Designing a minibinder for a bdelloid molybdenum cofactor carrier

Our target is the molybdenum cofactor carrier from Bdelloidea: MLKKIITGGQTGVDRSALDVAIELNYEYGGWCPHGRKAEDGIIDPIKYANLEETSTDHYPQRTEFNVRDSDGTLIIVVGGEDAMDRGSKLTVDMTKKYEKPLFTVNLNEEDNSANETKVIEWLSTNKIEILNIAGPREETLPGIYKKAEIFLRNLLPKIKS

We start from this minibinder: QRSLAAMSFDELTAAQVVALARRKIREKGMSPEEARRYIERYERALRAYVADQEERRRRRAGGPTSRVRRENRRQREKLEEVERLFRELL

Folding the sequences together gives this model.
Amino acid sequence: MLKKIITGGQTGVDRSALDVAIELNYEYGGWCPHGRKAEDGIIDPIKYANLEETSTDHYPQRTEFNVRDSDGTLIIVVGGEDAMDRGSKLTVDMTKKYEKPLFTVNLNEEDNSANETKVIEWLSTNKIEILNIAGPREETLPGIYKKAEIFLRNLLPKIKS
Amino acid sequence: QRSLAAMSFDELTAAQVVALARRKIREKGMSPEEARRYIERYERALRAYVADQEERRRRRAGGPTSRVRRENRRQREKLEEVERLFRELL
Repeated sequence: MLKKIITGGQTGVDRSALDVAIELNYEYGGWCPHGRKAEDGIIDPIKYANLEETSTDHYPQRTEFNVRDSDGTLIIVVGGEDAMDRGSKLTVDMTKKYEKPLFTVNLNEEDNSANETKVIEWLSTNKIEILNIAGPREETLPGIYKKAEIFLRNLLPKIKS
Repeated sequence: QRSLAAMSFDELTAAQVVALARRKIREKGMSPEEARRYIERYERALRAYVADQEERRRRRAGGPTSRVRRENRRQREKLEEVERLFRELL
């Protein structure tokens, strides 16, 4: 049963997952860069108090640690394979390095109920308790925060019960 | 009703910020030494955050307008009050 969500604290998918987890009173955490750096500035240490800093301010280190310290990784994208940015590709590489389950969901414009079913089945099959959530940052894919937010708001209540 | 834990530094009062930290110390069962280290790290993170937000407000407005100066002063004063309350806690 899913117990915890972790992210890197970046804008876009990362931040959306944190915000939804906080709203739904889901346990959250994850590694962020030294100095709590993100695209939109220093990550709020009050609201996102459970994020921990890696030893460097390099994004790749926290990306690796979040894969390493999870049971599996969910990547959320829009627009298929061509929408996967360098950070998401690094995430994929790290899942291979640590031999961790990976699922990539490509969001539909409106109805994602089939995607929700697939993710729920994947979580159960792989016995995932700590889920790393990753995807594009907001600058790379404007609007992704909101699309991920809607998806996760529908998904997470179905898993917690 | 919105949880305090879901609110940002900008949305919370100094007392509410300190209350959240006290709650975390209690929930984690921190020793006095662990609590002191936690508060020191927390204050350092807050100072960096507030300074970063002050600079971003200036950039968005194209300089230190009177509105920017008032908001930056308000947030700096809140940070100072948080630090004062933490000293009382320790």

Every structure here is computed rather than measured, as is every verdict on whether a mutation helps, hurts or preserves binding.

Step 1. We change A to T at position 5, and predicted affinity stays about level. Both side chains, in the binder's opening loop, only graze the target's I22 and K47, so the added hydroxyl seems to have little to do. We keep the starting design.

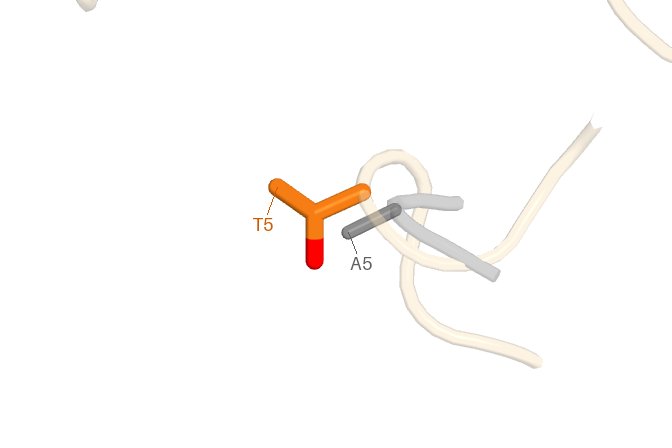
A to T at position 5, with no target residue near enough to draw; close-ups show old side chains in gray, new ones in orange and target residues in blue. In every panel, a dashed line is a polar contact in that particular model; only those that persist from model to model count as bonds in the text.

Step 2. Next comes D to A at position 52, in helix 2, and computed binding drops sharply. The aspartate rests against the target's I42 and hydrogen-bonds to its backbone. Alanine keeps the touch but cannot make the bond, which suggests that this backbone needs a polar partner. The aspartate stays.

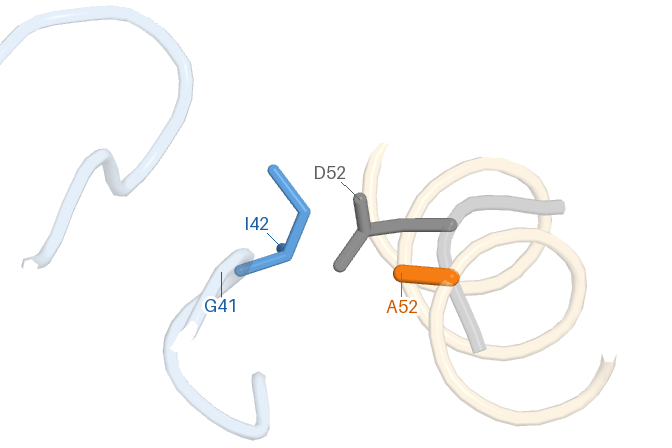
D to A at position 52, beside target G41 and I42.

Step 3. We combine A to W at position 6, L to W at 20 and Y to N at 49. This is predicted to weaken binding greatly, and no reliable binding pose emerges. The binder's Y49, in helix 2, had covered target I42, D44 and P45, a span that asparagine is probably too small to fill. The tryptophans, in the opening loop and helix 1, also add bulk where contact was faint. We cannot separate these effects, and we discard all three.

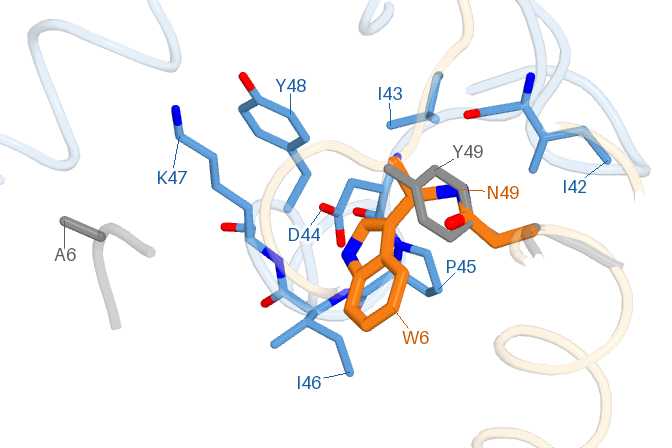
Y to N at 49 and A to W at 6, laid onto the earlier pose near target residues I42 through Y48.

Step 4. Changing A to Q at position 45, in helix 2, is expected to enhance affinity. Alanine reaches only the target's P45. Glutamine keeps that contact, lies against target R36 and hydrogen-bonds to target E53. Its length and its amide plausibly suit this charged patch. This becomes the best design so far.

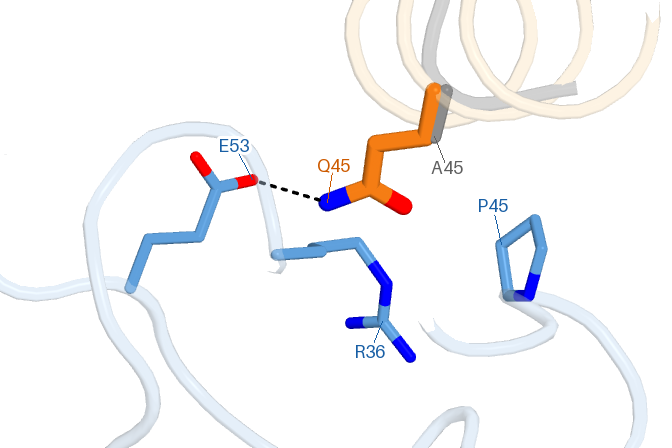
A to Q at position 45, with target R36, P45 and E53.

Step 5. Now we try L to M at position 12, L to F at 20 and R to H at 56. Predicted affinity decreases steeply. The binder's M12, in a loop, settles against target I46, its F20 meets target A49, and its Y49 gains a hydrogen bond to target D44. But in helix 2, the shorter histidine loses the arginine's contact with target G41. That loss may outweigh the gains, though no mutation is tested alone. None is kept.

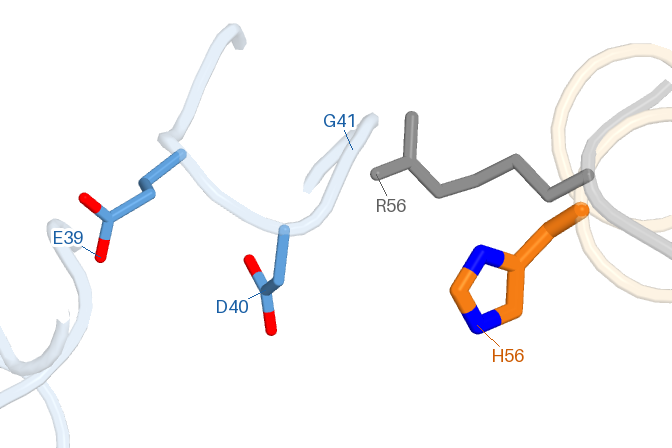
R to H at position 56, near target E39, D40 and G41.

Step 6. We take M to V at position 7, Q to H at 45 and A to W at 48, and computed binding goes far down. Valine skims target I46 and K47, as methionine did. Histidine preserves the hydrogen bond to target E53, while the tryptophan in helix 2 reaches target G35. Elsewhere, binder L12 closes on target I46, but binder R56 again leaves target G41. Perhaps the new rings shift the helix. We drop the set.

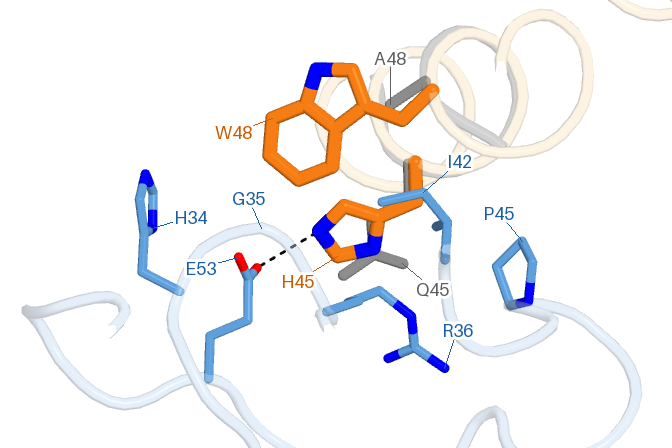
Q to H at 45 and A to W at 48, with target H34, G35, R36, I42, P45 and E53.

Step 7. Here we make A to T at position 5, R to E at 26 and Y to M at 42. Together they are predicted to strengthen binding. The contacts do not tell us why. Position 5 stays marginal, position 26 in helix 1 has no lasting target contact, and methionine in helix 2 touches target P45 and I46 more lightly than tyrosine did. The threonine made no clear difference alone, which hints at the other two mutations. All three enter the best design so far.

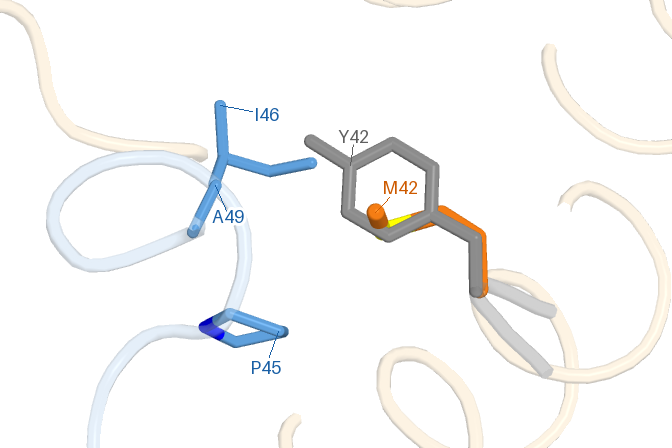
Y to M at position 42, near target P45, I46 and A49.

Step 8. With E to R at position 71, predicted affinity is essentially unchanged. Neither side chain engages the target from this spot in helix 3, which probably explains why reversing the charge matters so little. We keep the glutamate.

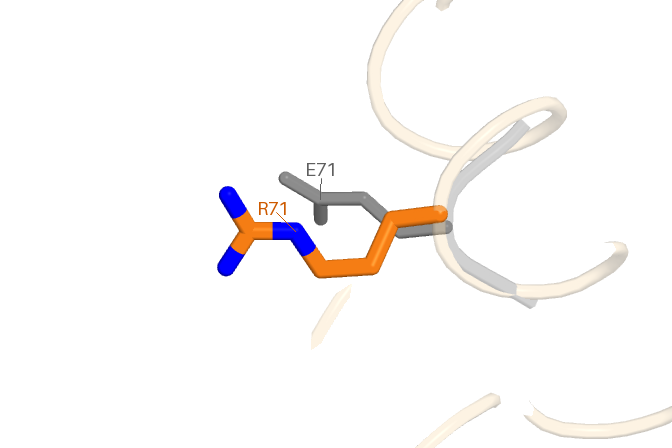
E to R at position 71, with no target residue close enough to show.

Step 9. We introduce S to E at position 8, Q to K at 45 and L to N at 46. These are expected to reduce affinity severely, and the binder has no dependable placement. Its L46, in helix 2, had lain against target P45 and I46, a nonpolar surface ill suited to asparagine. Lysine could bring positive charge close to target R36, and glutamate negative charge close to target D44. Any of these might contribute, and we retain none.

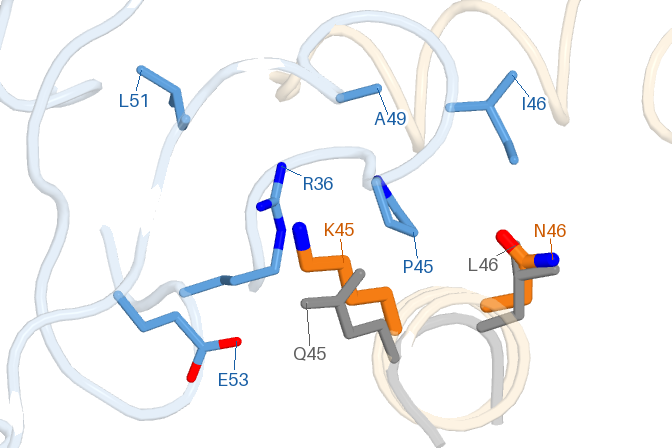
Q to K at 45 and L to N at 46, overlaid on the earlier pose with target R36, P45, I46, A49, L51 and E53.

Step 10. Within helix 2, we change Q to M at position 45, A to Q at 48 and Y to H at 49. Computed binding falls a long way. Methionine adds contact with target G35 but cannot replace the hydrogen bond to target E53. The new glutamine leans on target I42, while histidine holds target D44 and P45 but gives up the tyrosine's reach to I42 and I43. Both losses are plausible causes. The best design so far stands.

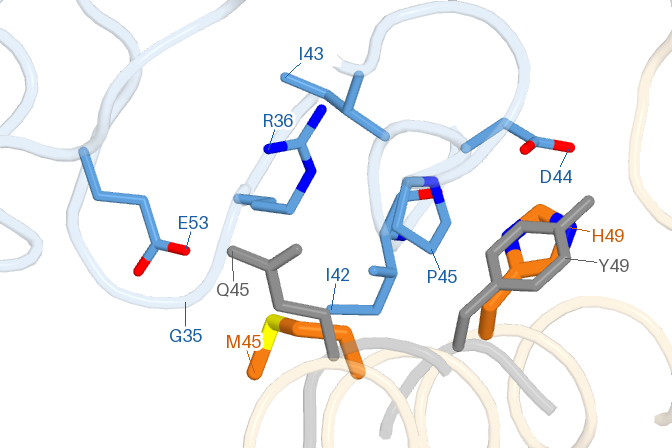
Y to H at 49 and Q to M at 45, with target G35, R36, I42 through P45, and E53.

Step 11. We swap L to F at position 46, and predicted affinity decreases. Phenylalanine meets the same target residues, P45 and I46, and binder Y49 even gains a hydrogen bond to target D44. The contacts alone do not explain the decline, though a flat ring may fit less well than a branched chain. We stay with leucine.

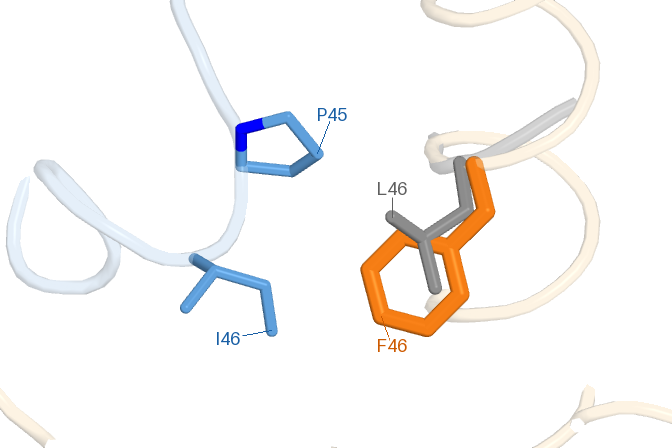
L to F at position 46, against target P45 and I46.

Step 12. We combine L to E at position 12, D to E at 52 and R to I at 56, which is predicted to weaken binding markedly. The binder's E12 places a charge near the nonpolar target I46. Its E52 preserves the bond to the target's I42 backbone and reaches target G41, which position 56 no longer touches. Binder Y49 loses target I43 but bonds to target D44, and binder R2 moves away from the similarly charged target K47. As in steps 5 and 6, the decline accompanies a lost contact at 56, suggesting a role without proving it. We leave these mutations behind.

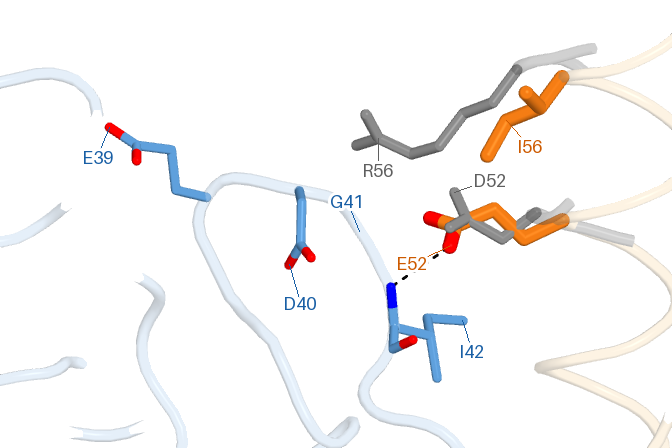
D to E at 52 and R to I at 56, beside target E39 through I42.

Step 13. Changing S to I at position 8 is expected to reduce affinity drastically, leaving no trustworthy pose. The serine only brushes target D44 and K47, so its contacts hardly account for this. However, it adjoins binder F9, whose backbone hydrogen-bonds to target D44, and a larger side chain may disturb that loop. This would also fit the result with glutamate in step 9. Serine remains.

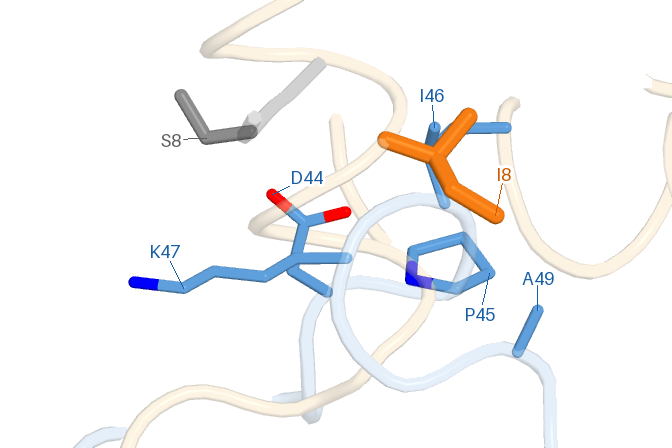
S to I at position 8, placed on the earlier pose near target D44 through K47, and A49.

Step 14. We make E to R at position 26, M to Q at 42 and Q to A at 45, and computed binding holds roughly steady. Position 26 remains out of contact, and position 42 still skims target P45 and I46. Alanine gives up target R36 and E53, the very contacts gained in step 4. The other mutations may compensate, or the glutamine may matter less in this setting. We adopt none of the three.

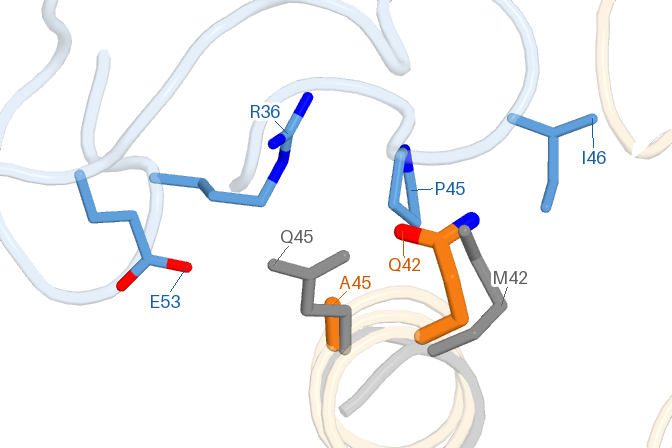
Q to A at 45 and M to Q at 42, with target R36, P45, I46 and E53.

Step 15. Changing M to L at position 7 leaves predicted affinity much the same. Both nonpolar side chains make only glancing contact with target I46 and K47 from the opening loop, so they appear interchangeable. We keep methionine.

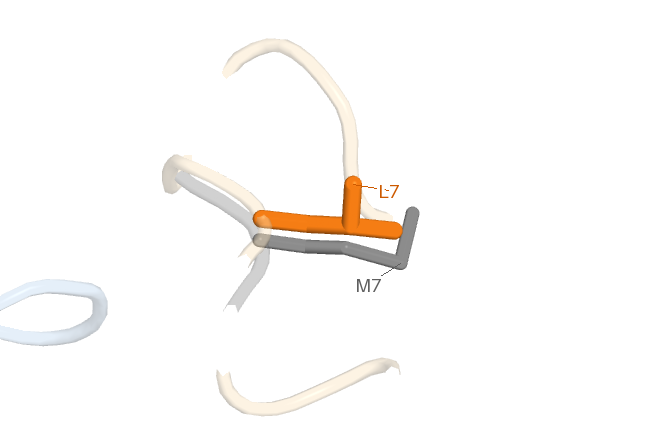
M to L at position 7, with no target residue within drawing range.

The best design overall is the one from step 7: QRSLTAMSFDELTAAQVVALARRKIEEKGMSPEEARRYIERMERQLRAYVADQEERRRRRAGGPTSRVRRENRRQREKLEEVERLFRELL

It carries A to T at position 5, R to E at 26, Y to M at 42 and A to Q at 45. Its predicted affinity is far above that of the start, and its interface is modelled with confidence.

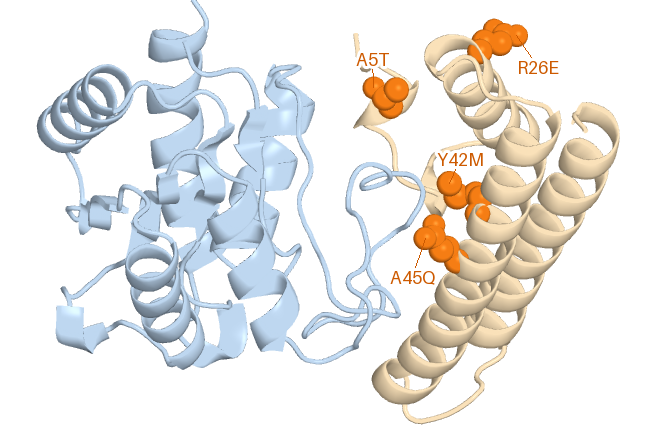
The final complex, with the target in pale blue, the binder in pale orange and side chains that differ from the start as orange spheres.

So what does this target want? The predictions favor a binder whose helix 2 follows the target loop from G41 to I46. They favor leucine at binder position 46 against target P45 and I46, and a hydrogen-bonding aspartate at 52 for the target's I42 backbone. Glutamine at 45 helps by itself, probably by reaching target R36 and E53, though it is not indispensable. Tyrosine at 49, spanning target I42 to P45, and arginine at 56, reaching target G41, also look worth keeping, although both were changed only in combinations. Binder F9, against target D44 and I46, and binder K24, bonded to target N50, complete the interface but were never varied.

The predictions argue against alanine at 52, phenylalanine at 46 and enlarging the serine at 8. They also caution against chasing extra contacts at the expense of existing ones, since several variants gain a hydrogen bond and still lose predicted affinity.